The target is a methyl-accepting chemotaxis protein from Aneurinibacillus.

Target sequence: MLQKQEEARRSLGNKISGSGEDIVERMSVLTNLSTDILKIVGVLQDIASQTNLLALNAAIEAARAGDHGRGFGVVASEVRKLAESSAKSSKDVENIINELTREMKGLLDDVSAALKESDKN

Starting minibinder sequence: NNAEKLAEKLYEVLEEFEKVTEAFAKVADVDEEKLEELTEEAAEYAKEAKKAQEEFEDEYEDFAESAIEKYLPIREALRFFGLIPS

The two are predicted to dock like this:
């Protein structure tokens, strides 16, 4: 029983050590993509806020045009709802990406620590 | 991979929203005849933006599910074998 636990621990350590550099490389690629996604999400949050404001102003101008502006007013209302939905979705993406980034950094630290302990043995 | 697809869908949403905002920015400077034309333009961009937003939301859900399934079990396995602290 003790020998079997030691063999399992040694086998896992060897597997982690043998693929440790591959894991670090994959984490680096995912980290870069996560950074790019957060940047885009930030821009989308800003554009969604701007769109909401412009759609409100467009709805006001449409109301001033009377019957001529009715169709534009409908589009503006629809776009406001879309902008609000997009802002919410962007915030959800930001939250999950931030959580994943923290988990990836923690995993990288844990793998590095495990590799260091494997080298001592 | 899912992260690249998510980034592509985000760029598509940004692109469509920029078209919508450009159309809306013109509203104060058009007369009634141009307003009807601008309405059709804005409606088409809004339709494309909505489609892009829906595709982005679908891809985001796939990305979130895949990421949780891939990364969480690796950390738990390391803890189980005593290679990292609990």
């Amino acid at each position: 029983m003790l020998q079997k636990q030691e063999e399992a621990r040694r086998s896992l350590g060897n597997k982690i050590s043998g693929s440790g550099e591959d894991i670090v490389e994959r984490m680096s690629v995912l980290t870069n993509l996560s950074t790019d996604i957060l940047k885009i999400v930030g821009v989308l949050q800003d554009i969604a806020s701007q769109t909401n404001l412009l759609a409100l102003n467009a709805a006001i101008e449409a109301a001033r045009a009377g019957d001529h502006g009715r169709g534009f007013g409908v589009v503006a209302s629809e776009v406001r709802k879309l902008a609000e939905s997009s802002a919410k979705s962007s915030k959800d993406v930001e939250n999950i990406i931030n959580e994943l980034t923290r988990e990836m950094k923690g995993l990288l630290d844990d793998v590095s620590a495990a590799l260091k302990e494997s080298d001592k043995n | 991979n899912n992260a690249e697809k998510l980034a592509e869908k985000l760029y598509e949403v940004l692109e469509e929203f920029e078209k919508v905002t450009e159309a809306f920015a013109k509203v104060a400077d058009v007369d009634e005849e141009k307003l009807e034309e601008l309405t059709e333009e804005a409606a088409e961009y809004a339709k494309e933006a909505k489609k892009a937003q829906e595709e982005f939301e679908d891809e985001y859900e796939d990305f979130a599910e895949s990421a949780i399934e891939k990364y969480l079990p690796i950390r738990e396995a390391l803890r189980f074998f005593g290679l990292i602290p609990s």

All structures and binding outcomes described here are computed predictions, not measurements.

## Trial 1: F17L

Predicted affinity for the target after F17L: greatly reduced. On the binder's first helix, F17 nestles among target residues L44, I47, L82, A83 and S86. With leucine there, no reliable complex is predicted. Leucine is still hydrophobic, but probably too small to fill this pocket. The starting design remains the running best.

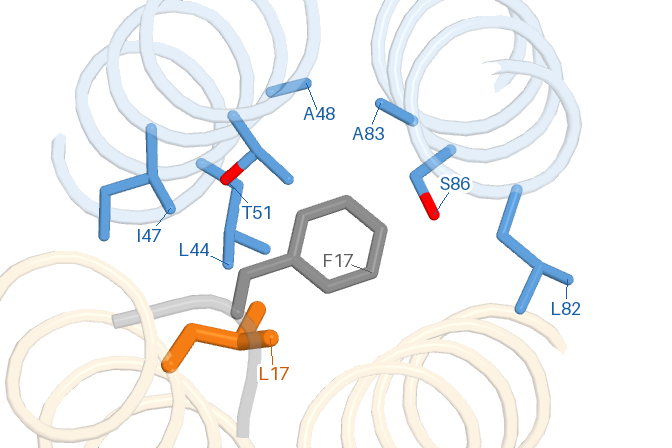
F17L among target residues including L44, I47, L82 and S86, with the old side chain gray, the new one orange and the target's residues blue. Each close-up shows one of several predicted models, with close polar atoms joined by dashes; a bond that most other predictions lack is treated as absent in the text.

## Trial 2: E4Y/L10M/R75E

Against the running best, the E4Y/L10M/R75E variant is predicted to bind far more weakly. Beforehand, binder E4 rests against target L33, L10 meets target V41, and R75 forms salt bridges with target E103 and D110. The variant cannot be placed with confidence. Reversing a charge beside acidic residues could cause repulsion, but any of the three mutations may be responsible.

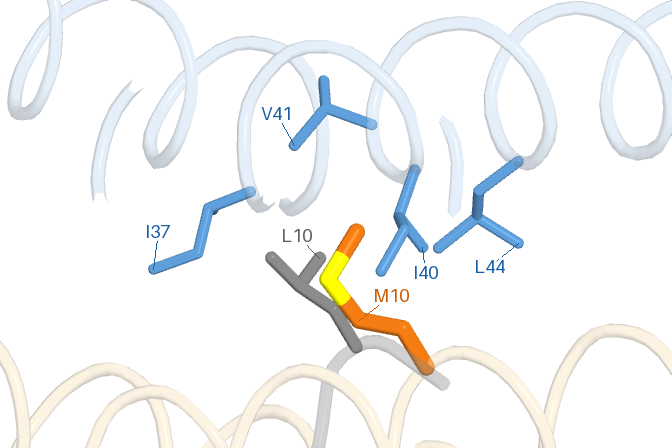
L10M beside target I37, I40, V41 and L44.

## Trial 3: L6F/A49V/F81H

Introducing L6F/A49V/F81H sharply lowers the binder's predicted affinity. Binder L6 and A49 only graze target I37 and L82, respectively, while F81 lies against target L12. The first two mutations add bulk and the third makes a hydrophobic ring more polar. Crowding or lost packing is plausible, but there is no dependable model of the new complex to tell them apart.

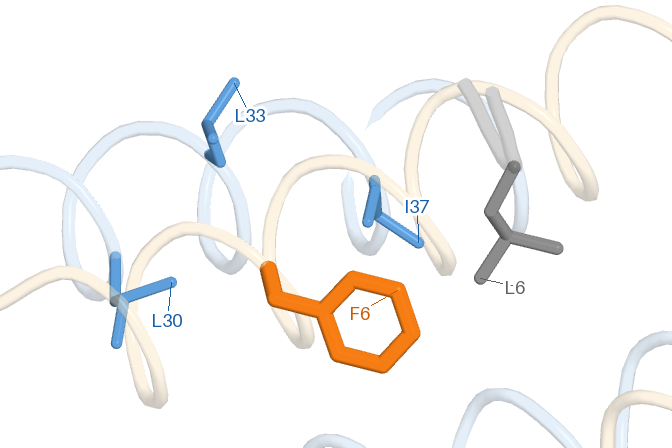
L6F near target L30, L33 and I37, with the variant laid onto the earlier design's pose.

## Trial 4: L14I/A67L/K70E

Predicted affinity after L14I/A67L/K70E: improved. Binder I14 keeps the leucine's contacts with target V43 and I47 and adds L44. On the second helix, L67 reaches target L30 as well as L100, although binder F63 loses touch with L100. E70 brushes target R26 and L30, where the lysine has no lasting contact.

Fuller hydrophobic packing and a negative charge near an arginine could both help, though their effects cannot be separated. All three mutations are carried forward.

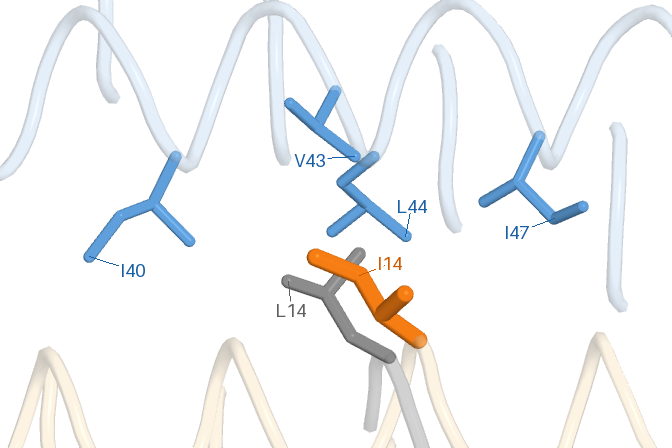
L14I beside target I40, V43, L44 and I47.

## Trial 5: L38Y

Compared with the running best, the L38Y variant is expected to bind much more weakly. Binder L38 sits against target F72, whereas tyrosine finds no stable partner. Binder V27 also loses target E61 and T39 loses target G71, while A43 gains target V75. These changes suggest that the large ring does not fit and disturbs the surrounding packing.

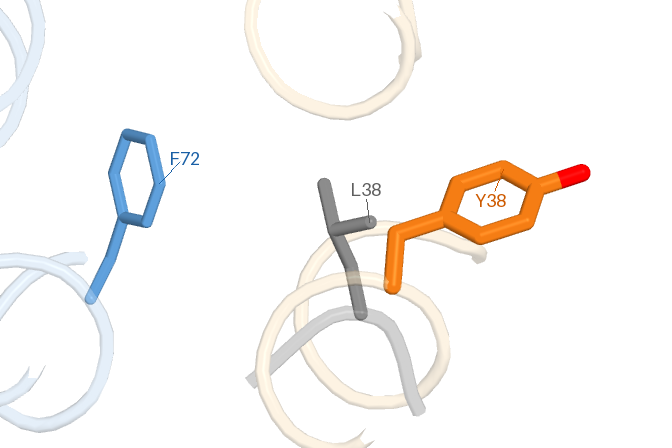
L38Y beside target F72.

## Trial 6: Y11K/L38F/L83P

Introducing Y11K/L38F/L83P greatly lowers predicted affinity. Binder K11 still meets target I40, as the tyrosine does, but F38 loses target F72, and P83 gives up the leucine's contact with target R9. The shifts at binder V27, T39 and A43 repeat those seen with L38Y. This hints that an aromatic ring suits position 38 poorly even without a hydroxyl, though the other mutations may contribute.

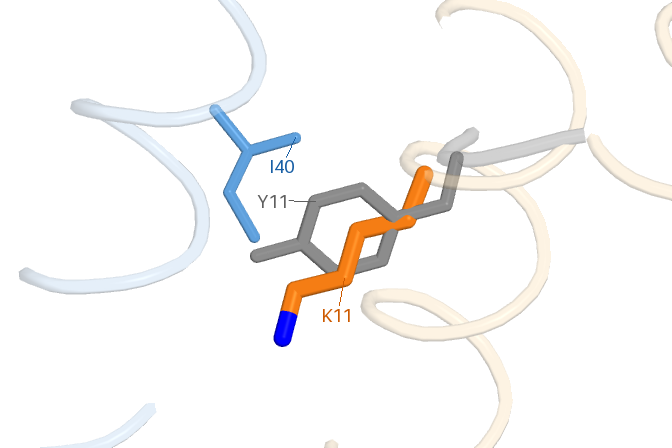
Y11K beside target I40.

## Trial 7: F17Q/V27I/Y71E

Computed affinity after F17Q/V27I/Y71E: greatly reduced. In the running best, F17 fills the pocket around target L44 and L82, V27 touches target E61 and F72, and Y71 lies along target E103, M104 and L107. The variant has no trustworthy bound arrangement. Burying a polar amide and placing an acid beside target E103 are both plausible costs, although neither is tested alone.

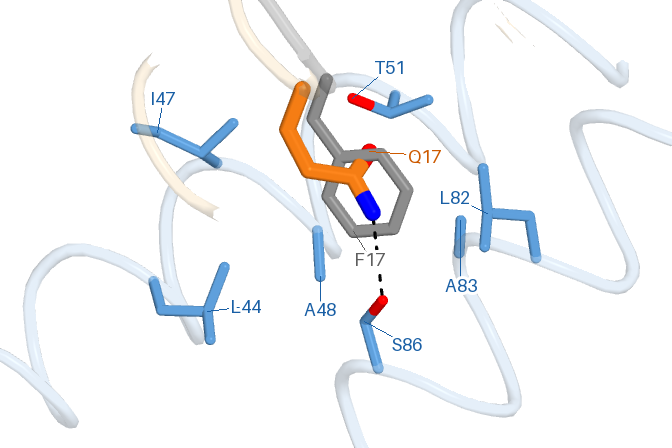
F17Q among target residues including L44, I47, A48, L82 and A83.

## Trial 8: Q53F

The Q53F variant and the running best are predicted to bind about equally well. Binder Q53 contacts target L82 and hydrogen bonds to target S86. Phenylalanine gives up that bond and the L82 contact, lying against target S86 and S89 instead. The ring's packing may roughly repay what is lost, and Q53 stays.

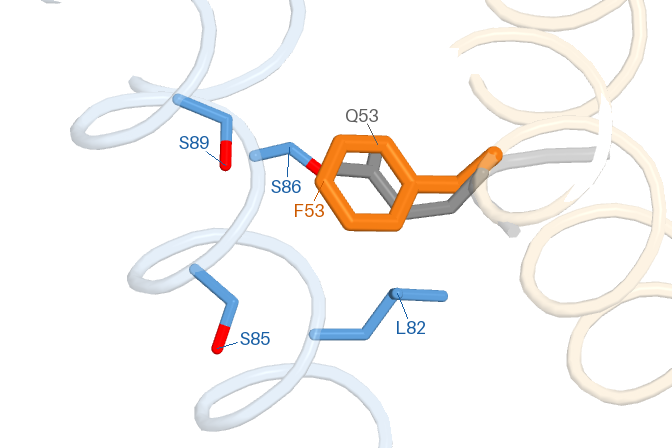
Q53F beside target L82, S85, S86 and S89.

## Trial 9: T21Q

Introducing T21Q raises the binder's predicted affinity. Like threonine, glutamine rests against target T51 and L54, but it also hydrogen bonds to T51 and to the backbone of target I47. Its longer reach probably lets it satisfy polar groups within an otherwise hydrophobic stretch, outweighing the loss of binder E18's contact with I47. T21Q joins the running best.

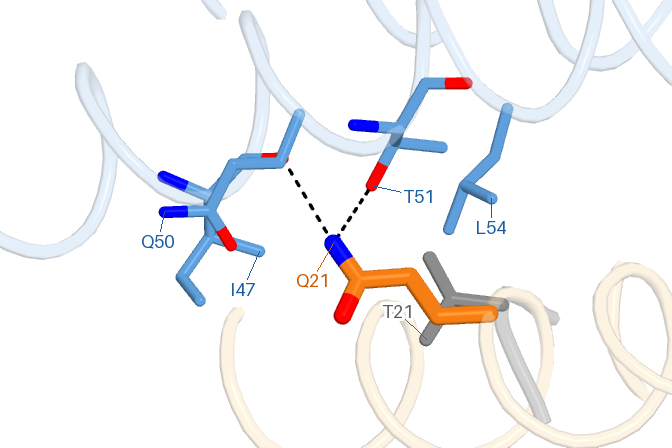
T21Q beside target I47, Q50, T51 and L54.

## Trial 10: I74L

Predicted affinity after I74L: essentially unchanged. Binder I74 touches target I23 and L107, while leucine keeps only I23. Elsewhere, binder E32 loses its hydrogen bond to target H68. These losses appear to cost little, suggesting that either hydrophobic shape serves at position 74. The running best keeps I74.

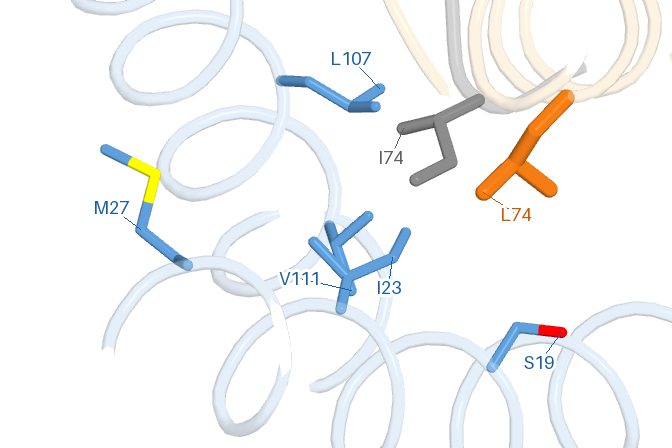
I74L near target S19, I23, M27, L107 and V111.

## Trial 11: Y11M

Next to the running best, the Y11M variant is predicted to bind far more weakly. Binder Y11 leans on target I40, but methionine holds no consistent contact. The binder shifts on the target, separating L6 from target I37 and Y60 from target I96. A slender, flexible side chain may brace this position less well than the ring.

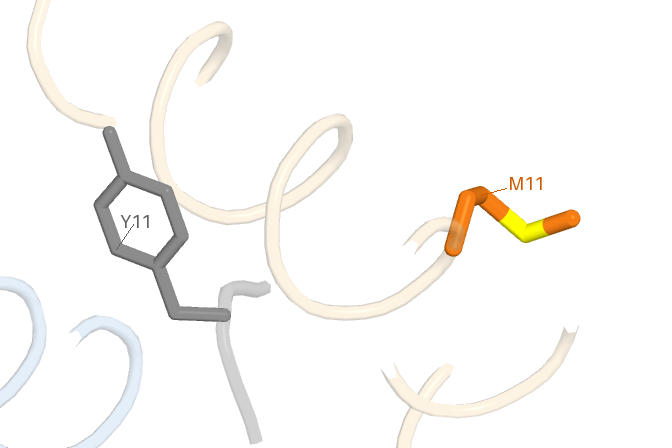
Y11M, with the old binder laid onto the new pose and no target residue close enough to draw.

## Trial 12: E32L

Introducing E32L steeply lowers predicted affinity. Binder E32 lies against target H68 and hydrogen bonds to it, and the leucine variant yields no reliable complex. A polar side chain may suit this spot better. However, the same bond disappears with I74L at little cost, so its loss alone does not explain the drop.

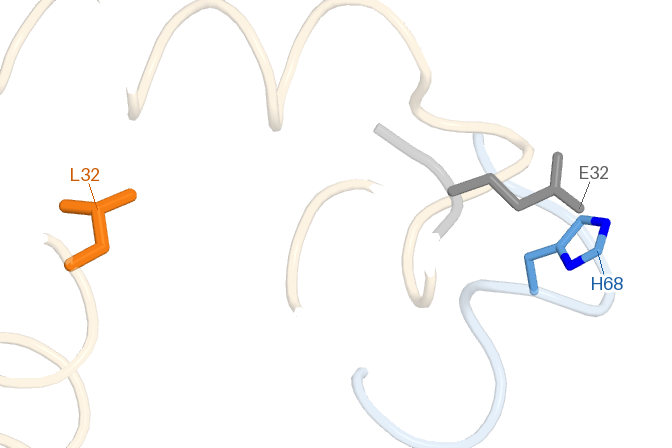
E32L near target H68, with the variant laid onto the earlier design's pose.

## Trial 13: L10M/Y11L/V27L

Modelled affinity after L10M/Y11L/V27L: greatly reduced. In the running best, L10 meets target I37, I40 and V41, Y11 shares I40, and V27 touches target A58, E61 and F72. The variant's placement is too uncertain to reveal new contacts. L10M has now appeared in two large predicted losses, which makes it a suspect, but both times with other mutations.

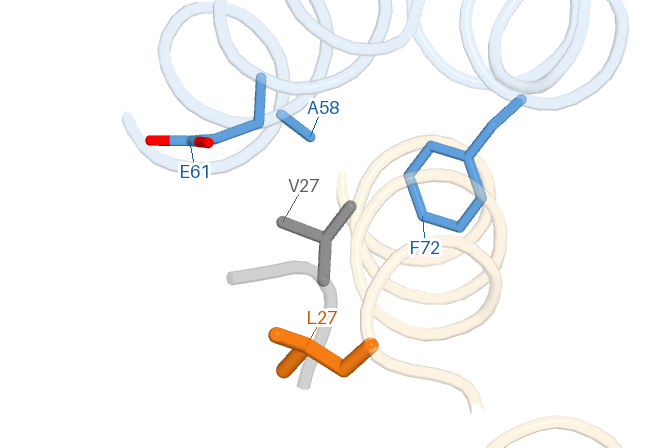
V27L near target A58, E61 and F72, with the variant laid onto the earlier design's pose.

## Trial 14: I14T/L38V/E57S

Against the running best, the I14T/L38V/E57S variant is expected to bind more weakly. Binder T14 keeps target L44 and trades V43 for I47, bringing a hydroxyl to a hydrophobic patch. V38 only skims target F72, and S57 loses the glutamate's hydrogen bond to target S89.

Binder L67 also loses target L30, while E4 and E18 gain target L33 and I47, respectively. All three mutations shorten a side chain, so a looser fit is a reasonable explanation.

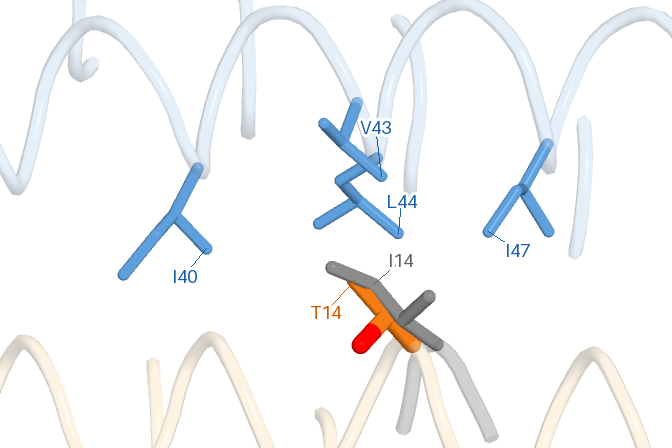
I14T beside target I40, V43, L44 and I47.

## Trial 15: E57R/F63L/Y71F

Introducing E57R/F63L/Y71F greatly lowers computed affinity. Binder R57 loses the hydrogen bond to target S89 and hardly touches it, and L63 loses the ring's contact with target I97. F71 keeps target M104 and L107 and gains M27, but lacks the hydroxyl to bond with target E103. Each mutation removes an interaction from the second helix, and the costs may add up.

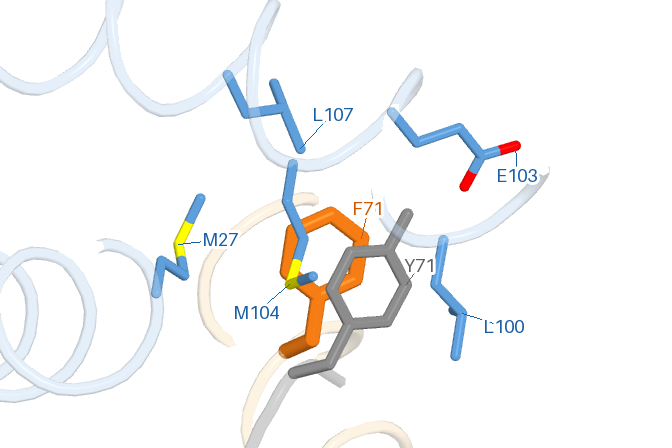
Y71F among target M27, L100, E103, M104 and L107.

## Trial 16: V27L/F63W/P73G

Predicted affinity after V27L/F63W/P73G: improved. Binder L27 keeps the valine's partners, target A58, E61 and F72. Where F63 reaches only target I97, W63 spans I37, V93, I96 and I97. G73 grazes target R26, whereas the proline has no regular partner.

Binder E57 gains a hydrogen bond to target S85, Y71 reaches target L100, and I74 meets target R26. Meanwhile, E32 loses its bond to target H68, and F81 leaves target L12. The broad tryptophan plausibly fills hydrophobic space, and removing proline may relax the helix, but no mutation can be credited alone. All three are carried forward.

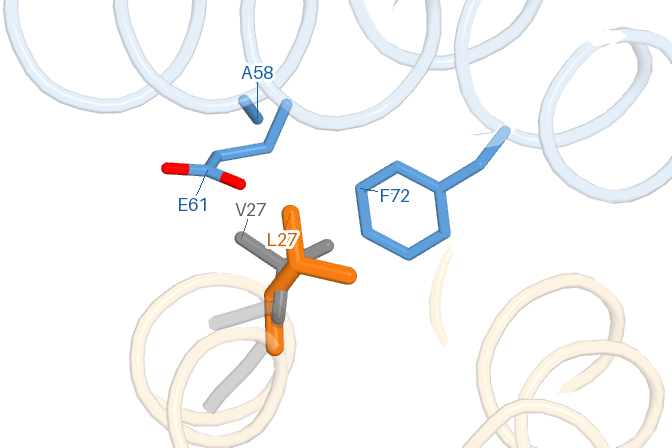
V27L beside target A58, E61 and F72.

## Trial 17: Y11L

The Y11L variant is predicted to bind about as tightly as the running best. Leucine preserves the tyrosine's contact with target I40, so a ring seems unnecessary, and a branched side chain may hold this spot better than methionine. Y11 stays. With Y11L and V27L both tolerated here, suspicion in trial 13 falls more heavily on L10M, although the surrounding sequence differs.

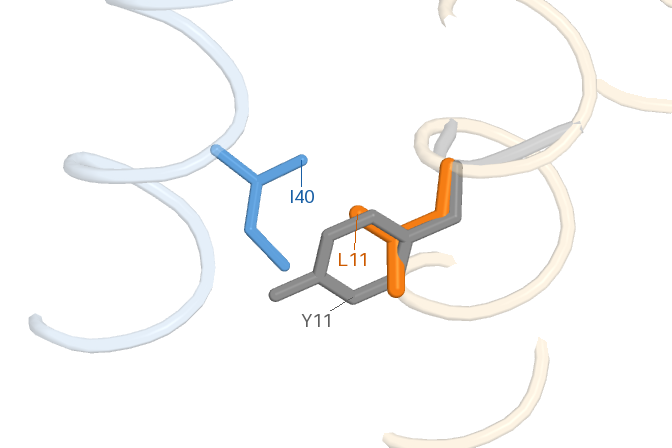
Y11L beside target I40.

## The final design

The overall best carries L14I/T21Q/V27L/F63W/A67L/K70E/P73G. It is predicted to bind far more tightly than the starting design, with a confidently modelled interface.

Final sequence: NNAEKLAEKLYEVIEEFEKVQEAFAKLADVDEEKLEELTEEAAEYAKEAKKAQEEFEDEYEDWAESLIEEYLGIREALRFFGLIPS

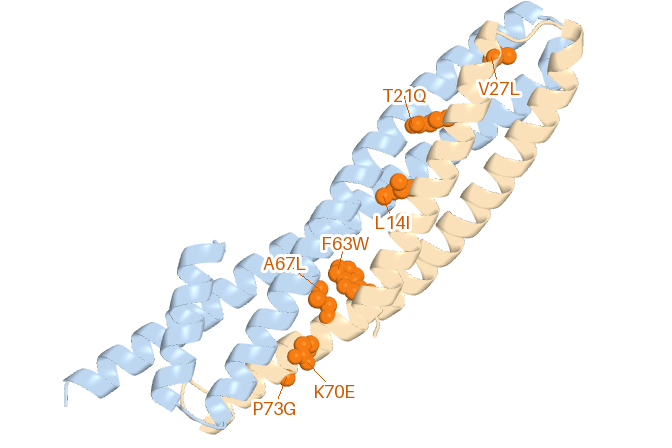
The whole final complex, with the target pale blue, the binder pale orange and side chains that differ from the start as orange spheres.

The predictions favor a binder that lays closely fitting hydrophobic side chains along the target's helices. On the first helix, that means phenylalanine at 17 in the pocket around target L44 and L82, tyrosine or leucine at 11 against target I40, and probably branched hydrophobics at 10 and 14. Binder F24 also packs broadly around target F72, though it is never varied. On the second helix, leucine suits position 38. Tryptophan at 63 and leucine at 67, each introduced with other mutations, extend the packing to target I37 and L30.

The favored polar side chains are long enough to reach a partner. The clearest is glutamine at 21, bonding to target T51 and the I47 backbone. The best design also places E32 by target H68, E57 by target S85 and S89, Y71 by target E103, and E70 in a salt bridge with target R26.

The predictions argue against a smaller side chain at binder position 17, an aromatic ring at 38, methionine at 11 and leucine at 32. With less certainty, because the mutations come in groups, they also disfavor methionine at 10, acids at 71 or 75, and replacing the glutamate at 57.